Substitutions in a minibinder against flagellar assembly factor FliW

The target was flagellar assembly factor FliW from Bacillaceae.

Target sequence: MVIQTKYHGEMNLDEKEVLHFPSGIPGFLEEKKFVLVPLDHNSPFVILQSIRSADLGFVVVNPFDFTQEYEFKLSDGEKERLQIEDNFSISVYTILTLKEPFEESTVNLQGPIIINENKKLAKQIILSDSTYTTKHKLFIEKTAK

Starting binder sequence: MMRVRPPPMSKEEARREFRRILRIVARLLGLDAEYYVRRFEETGDPEEIIEEFIDRFDEVGDERLNDLEKATVDAKIKMLFRLKGIIERN

In silico complex, binder last:
């Protein structure tokens, strides 16, 4: 299928790669279908691109690559809604908020996006009882020139 | 209730991934990737290699790398530390 994207222009993608967000995403409840598009081959940055809305793409990262000891509990209700059977079939992403300067960019560790890779079902959950912040600073800023 | 954390990885898988990431970081930092891969294979000592990459990144990162490349190196170095923990387990 051919879609328009925020960062990669027009793209041809396999329909099997479409992720279904039955509840949308907080703030975007009518956006039910997304695709993950890596920024480039070796980049840790991935775009969660709306299928419907070309101008809607979240920059996401795998929090386990940046944040040592990040972990959380997934309730039985959320596990059931996502049809998750085991830990090996899921992927986790967090939304990066880009800042100027780029080194001030933050990730929402309180709101991970959980993906059932087998079912292509996904949801952003809210870890309201955790100590995680929505604005975790991801990079150490280098100020020396 | 299910606890979500990084999937388990064998020592062999961690060594293979360590070599892959080593090459990426070395190339971004302007170092001889094949030298560091061979050194890792011969010595099996990930800590010293990571420390040399950190020192090099501090030395030339701003001069050599744009913002995206610096973020990539930072992420990959953090991944190398995690892989080191798996390789040295026990």
């Amino acid at each position: 299928m051919v879609i328009q994207t925020k960062y990669h222009g027009e793209m041809n993608l396999d329909e099997k790669e479409v992720l279904h967000f039955p509840s949308g995403i907080p703030g975007f409840l009518e956006e039910k279908k997304f695709v993950l598009v890596p920024l480039d081959h070796n980049s840790p940055f991935v775009i969660l691109q709306s299928i419907r809305s070309a101008d809607l793409g979240f920059v996401v990262v795998n929090p386990f690559d940046f944040t040592q000891e990040y972990e959380f509990k997934l309730s039985d209700g959320e596990k059931e809604r996502l049809q998750i059977e085991d830990n090996f079939s899921i992927s986790v992403y967090t939304i990066l908020t880009l800042k100027e300067p780029f080194e001030e960019s933050t990730v929402n560790l309180q709101g991970p996006i959980i993906i059932n890779e087998n079912k292509k079902l996904a949801k952003q959950i809210i870890l309201s009882d955790s100590t995680y912040t929505t604005k975790h600073k991801l990079f150490i800023e280098k100020t020396a020139k | 209730m299910m606890r979500v954390r990084p999937p388990p990885m064998s020592k062999e898988e961690a060594r293979r991934e360590f070599r892959r990431i080593l090459r990426i970081v070395a190339r971004l930092l302007g170092l001889d990737a094949e030298y560091y891969v061979r050194r890792f294979e011969e010595t099996g000592d990930p800590e010293e290699i990571i420390e040399e990459f950190i020192d090099r990144f501090d030395e030339v990162g701003d001069e050599r790398l744009n913002d995206l490349e610096k973020a990539t190196v930072d992420a990959k170095i953090k991944m190398l530390f995690r892989l080191k923990g798996i390789i040295e387990r026990n």

Every structure and binding effect described here was predicted by computation rather than measured.

Trial 1. Together, p.Arg3His and p.Val4Pro rendered the binder far less potent in predicted binding than the template (the best design so far, here the starting one). Binder Arg3 had formed a salt bridge with target Glu71, and binder Val4 a backbone hydrogen bond with target Phe72. The variant could not be placed reliably. Proline lacks an amide hydrogen and may have disrupted the strand pairing, although its effect was not isolated.

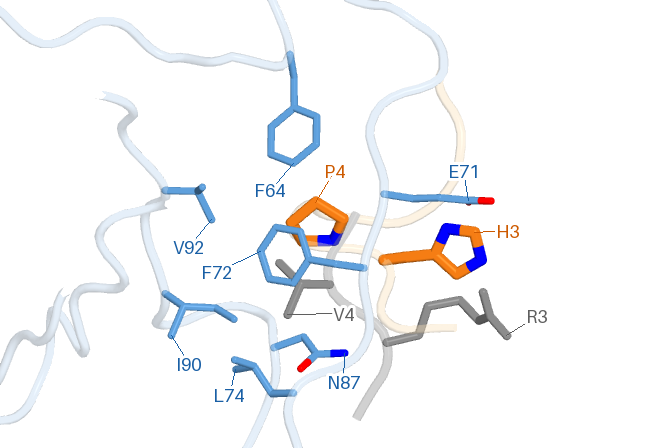
The p.Arg3His and p.Val4Pro sites near target Glu71 and Phe72, with old side chains gray, new ones orange and target residues blue. Only one of the repeated predictions is pictured each time, with dashes for its possible hydrogen bonds; the text follows the consensus of the predictions, so the two can differ.

Trial 2. The substitution p.Val4Ile left the predicted interaction about as strong, and the template was kept. Binder Ile4 preserved the backbone bond to target Phe72 and contact with target Leu74. It lost target Ile90, which binder Met2 picked up, suggesting that hydrophobic packing was merely redistributed.

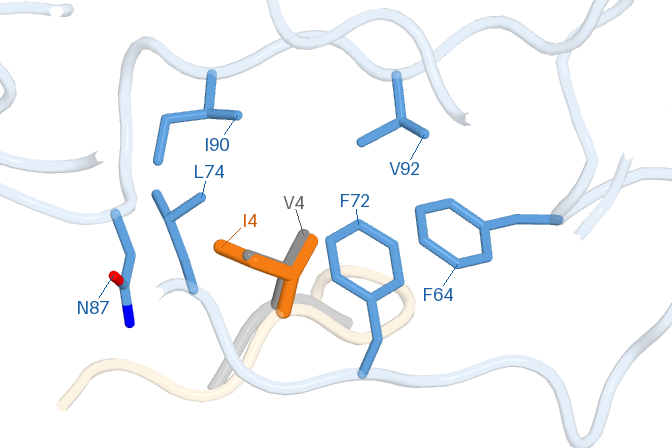
The p.Val4Ile site with target Phe72, Leu74 and Ile90.

Trial 3. Against the template, the variant with p.Met2Ile and p.Lys76Glu lost on predicted affinity. Binder Met2 had paired with the backbone of target Leu74 and lain against target Lys79, Ile84 and Asn87, whereas binder Lys76 had only grazed target Asn42. Without a dependable model of the variant complex, the cause remained open.

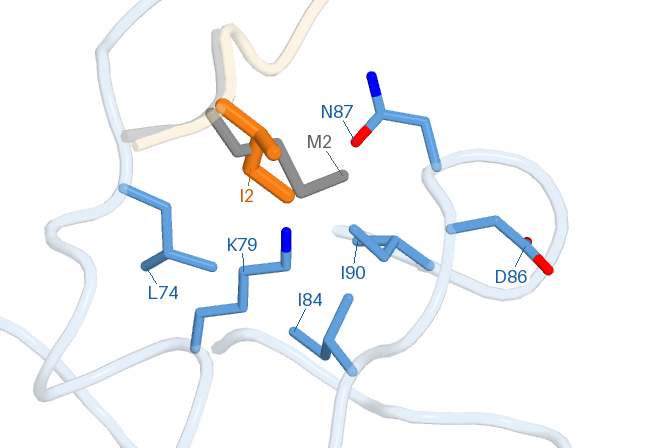
The p.Met2Ile site with target Leu74, Lys79 and Ile84.

Trial 4. Predicted affinity after p.Arg82Leu was reduced. Binder Arg82, in the fourth helix, had formed a salt bridge with target Asp65. The variant's placement was uncertain, but leucine offers neither charge nor side-chain hydrogen bonds, so the site probably preferred a polar group.

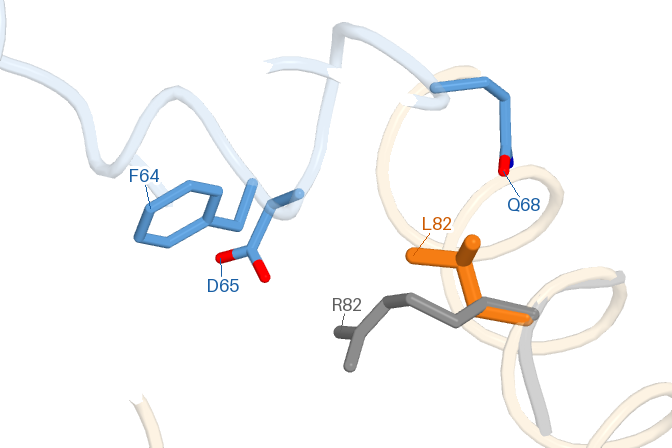
The p.Arg82Leu variant laid onto the template's pose, with target Phe64, Asp65 and Gln68.

Trial 5. According to the prediction, the variant with p.Pro8Arg and p.Leu68Val bound about as well as the template, which was retained. Binder Arg8 gave up the proline's contact with target Phe88 and found no stable partner, while binder Val68 met target Phe45 as leucine had. The lost loop contact therefore seemed dispensable.

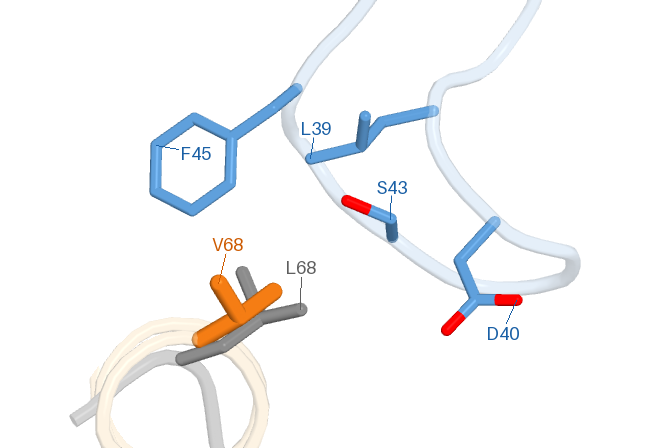
The p.Leu68Val site with target Leu39 and Phe45.

Trial 6. For p.Arg5Trp with p.Met79Leu, the computed binding verdict was strongly unfavorable. Binder Arg5 had made a salt bridge with target Glu71, and binder Met79 had rested on target Asp65. No reliable bound arrangement emerged. Losing the charge pair was one plausible cause, but the two substitutions were not separated.

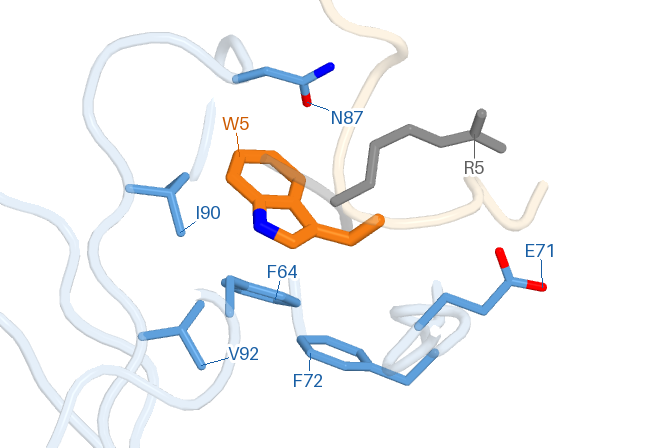
The p.Arg5Trp site with target Glu71 and Phe72.

Trial 7. The combination of p.Pro6Phe, p.Ile24Val and p.Asp62Glu made the binder less potent in predicted binding. Binder Pro6 had contacted target Phe64, binder Ile24 had met target Asn42, and binder Asp62 had scarcely reached target Lys142. The variant's contacts were too uncertain to explain the decline.

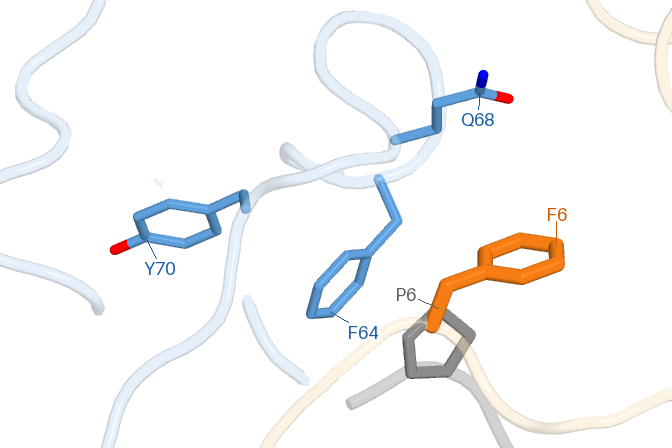
The p.Pro6Phe site with target Phe64, Gln68 and Tyr70.

Trial 8. The main finding for p.Asp62Ser was that it left predicted binding essentially unchanged, so the template stood. Binder Asp62 had only brushed target Lys142, and the serine made no lasting target contact, consistent with a peripheral position.

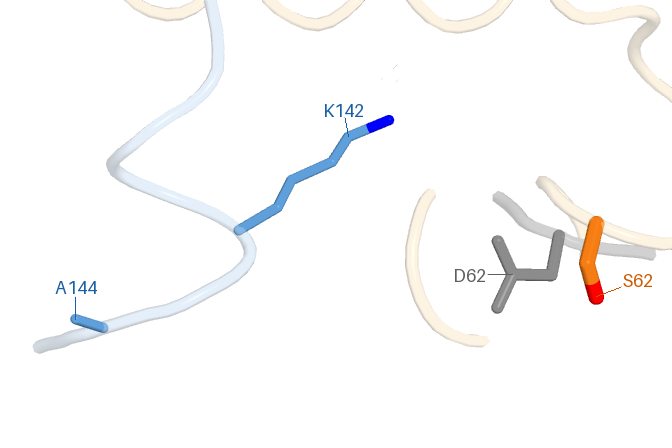
The p.Asp62Ser site with target Lys142 and Ala144.

Trial 9. Against the template, the variant with p.Met1Tyr and p.Ala75Phe won on predicted affinity by a wide margin and became the new template. Binder Tyr1 kept the methionine's contacts with target Lys73 and Asp76. Binder Ala75 had reached only target Pro44 and Phe66, whereas phenylalanine also engaged target Phe45, Val61, Asp65, Leu138 and Phe139. Filling this largely hydrophobic pocket with an aromatic ring was a plausible explanation, although neither substitution was tested alone.

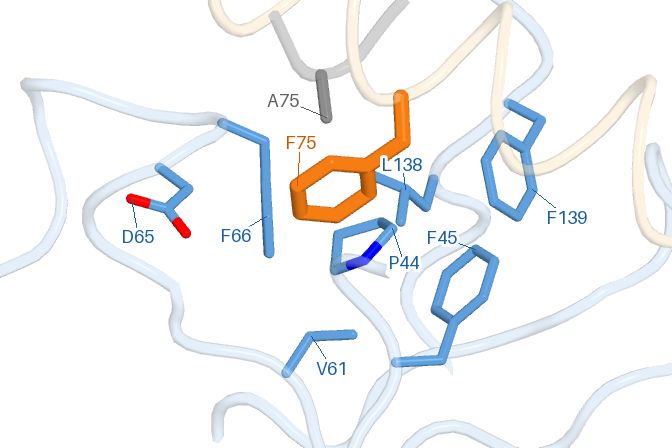
The p.Ala75Phe site with target Phe45, Val61, Phe66, Leu138 and Phe139.

Trial 10. Predicted affinity after p.Arg5Phe, p.Lys78Tyr and p.Met79Phe was greatly reduced. Binder Phe5 lost the salt bridge to target Glu71, and binder Phe79 hardly reached target Asp65. Binder Tyr78 kept the lysine's contact with target Phe139 but exchanged target Leu138 for target Phe66, hydrogen-bonding to its backbone. That bond apparently could not offset the losses.

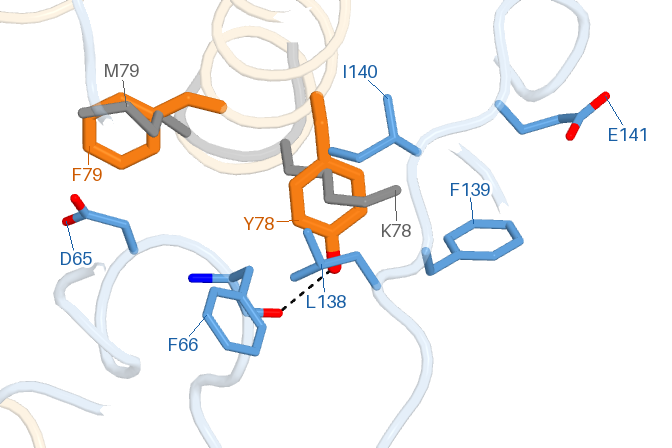
The p.Lys78Tyr and p.Met79Phe sites with target Asp65, Phe66 and Phe139.

Trial 11. According to the prediction, the variant with p.Tyr1Phe, p.Met2Gln and p.Lys78Gln bound far worse than the template. Binder Phe1 preserved the tyrosine's contacts. Binder Gln2 kept its backbone pairing but no longer packed against target Leu74 or Asn87. Binder Gln78 traded packing against target Leu138 and Phe139 for a hydrogen bond to the former's backbone and contact with target Ile140. Both glutamines may have covered nonpolar surface less well than the side chains they replaced.

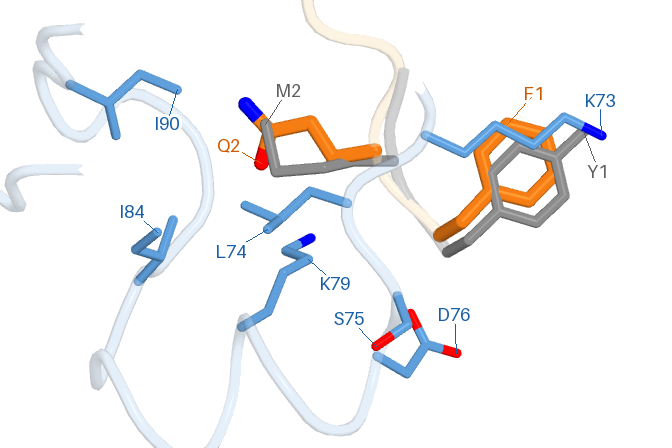
The p.Tyr1Phe and p.Met2Gln sites with target Lys73, Leu74 and Lys79.

Trial 12. For p.Arg3Gln with p.Lys78Arg, the computed binding verdict was unfavorable. Binder Gln3 removed a positive charge near target Lys73 but reduced the salt bridge with target Glu71 to a hydrogen bond. Binder Arg78 only skimmed target Leu138 and Phe139, against which lysine had packed. Either loss could have contributed.

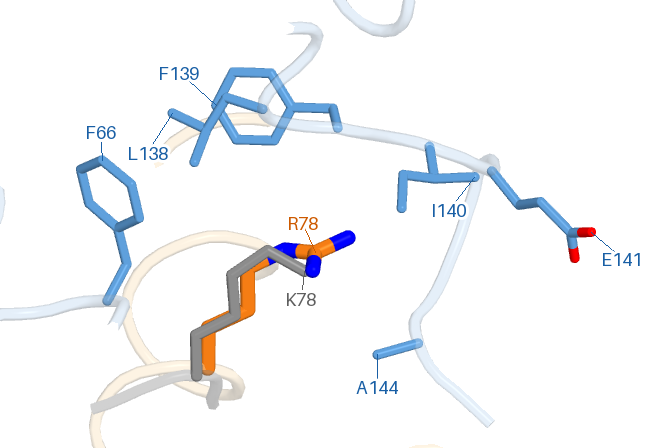
The p.Lys78Arg site with target Leu138, Phe139 and Ile140.

Trial 13. The substitution p.Arg82Asn rendered the binder more potent in predicted binding and entered the template. In the preceding template, binder Arg82 had hydrogen-bonded to the backbone of target Phe64, without its original salt bridge. Asparagine kept that bond, added others to the target Asp65 backbone and to target Gln68, and nestled against target Phe66 and Thr67. Its short amide apparently matched the polar groups of this stretch better.

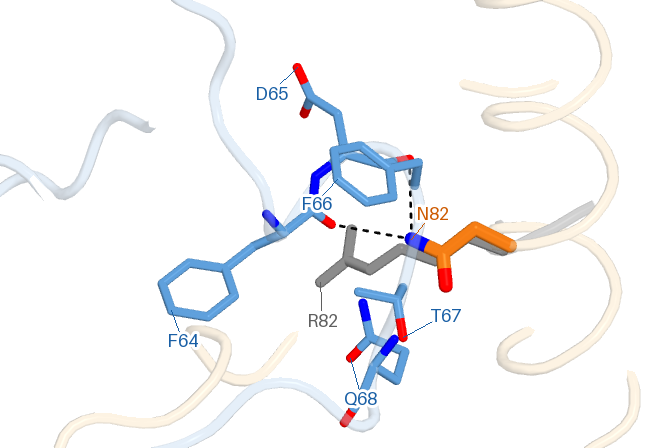
The p.Arg82Asn site with target Phe64, Asp65 and Gln68.

Trial 14. The main finding for p.Met79Trp with p.Ile86Val was that the pair greatly weakened the predicted interaction. Binder Trp79 still lay against target Asp65, while binder Val86 lost a marginal contact with target Gln68. Elsewhere, binder Pro7 left target Phe64, and binder Asp67 lost its hydrogen bond to target Phe102. These distant changes hinted at a shifted fit, but the local contacts explained little.

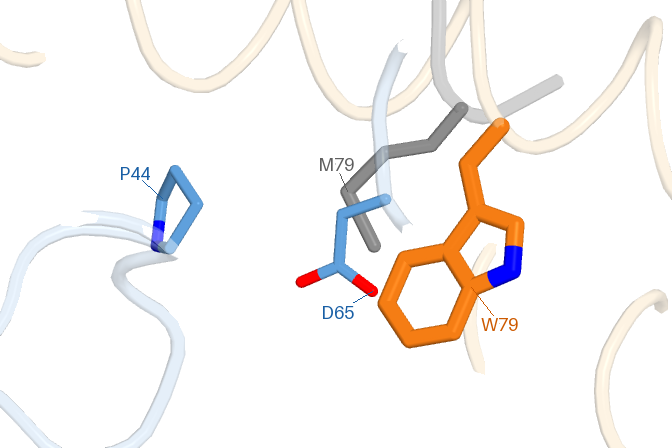
The p.Met79Trp site with target Pro44 and Asp65.

Trial 15. Against the template, the variant with p.Val4Trp and p.Met79Arg lost heavily on predicted affinity. Binder Trp4 kept the valine's contacts and added target Phe64, Asn87 and Val92, and binder Arg79 gained a salt bridge with target Asp65. However, binder Met2, Pro6 and Pro7 lost contact with target Ile84, Gln68 and Phe64, respectively. The added bulk may have displaced neighboring residues.

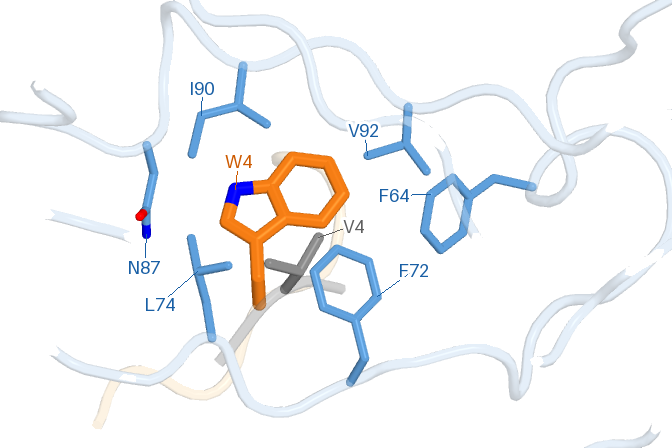
The p.Val4Trp site with target Phe64, Phe72, Ile90 and Val92.

Trial 16. Predicted affinity after p.Arg3Glu, p.Pro6Tyr and p.Asn82Gln was sharply reduced. Binder Glu3 put a like charge beside target Glu71 in place of a salt bridge, while binder Tyr6 retained the proline's partners. Binder Gln82, one methylene longer than asparagine, lost the hydrogen bonds to target Phe64, Asp65 and Gln68. Repulsion and a misplaced amide were both plausible contributors.

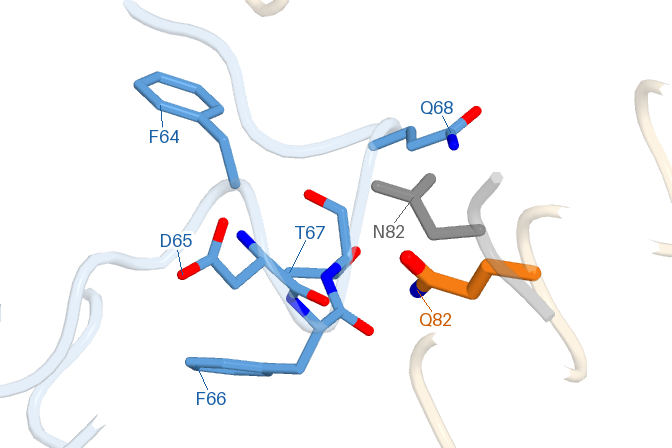
The p.Asn82Gln site with target Phe64, Asp65 and Gln68.

Trial 17. According to the prediction, the variant with p.Tyr1Ser, p.Gly61Lys and p.Thr72Glu bound better than the template and replaced it. Binder Ser1 kept the tyrosine's contacts and added target Ser75. Where threonine had made only glancing contacts, binder Glu72 hydrogen-bonded to target Ser43 and lay against target Phe45. These gains may have outweighed new like-charge pairings of binder Glu72 with target Asp40 and binder Lys61 with target Lys142, but no substitution was isolated.

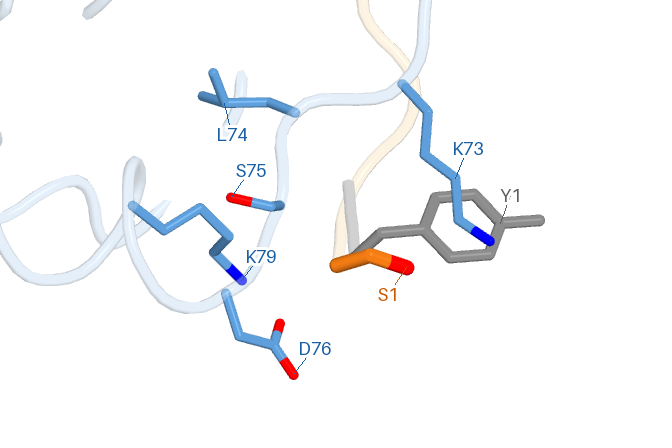
The p.Tyr1Ser site with target Lys73, Ser75 and Asp76.

The best design overall came from trial 17 and was predicted, with a confidently modelled interface, to bind far better than the start. Relative to the start, it carried p.Met1Ser, p.Gly61Lys, p.Thr72Glu, p.Ala75Phe and p.Arg82Asn.

Final binder sequence: SMRVRPPPMSKEEARREFRRILRIVARLLGLDAEYYVRRFEETGDPEEIIEEFIDRFDEVKDERLNDLEKAEVDFKIKMLFNLKGIIERN

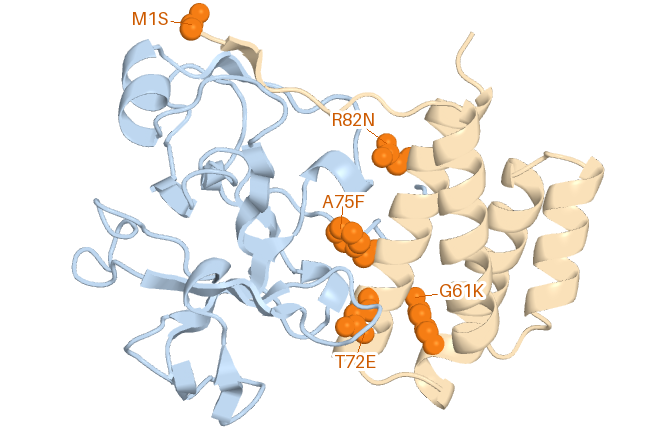
The whole final complex, with the target pale blue, the binder pale orange and side chains differing from the start as orange spheres.

The predictions favored a binder that held FliW through an N-terminal strand and the fourth helix. The strand paired with the backbone of target Phe72 and Leu74, using methionine at binder position 2 and valine or isoleucine at position 4, while binder Arg3 and Arg5 complemented target Glu71. On the helix, the favored designs placed binder Phe75 in the hydrophobic pocket, the short amide of binder Asn82 beside the target backbone, and the flexible binder Lys78 and Met79 against target Leu138 and Asp65, respectively. Binder positions 1, 8, 62 and 68 tolerated some change.

The predictions disfavored leucine at binder position 82. They also disfavored variants that removed the positive charge at binder position 3 or 5, put proline or tryptophan at 4, an aromatic ring at 6 or glutamine at 82, or replaced binder Met2, Lys78 or Met79, although all of those substitutions were tested only alongside others.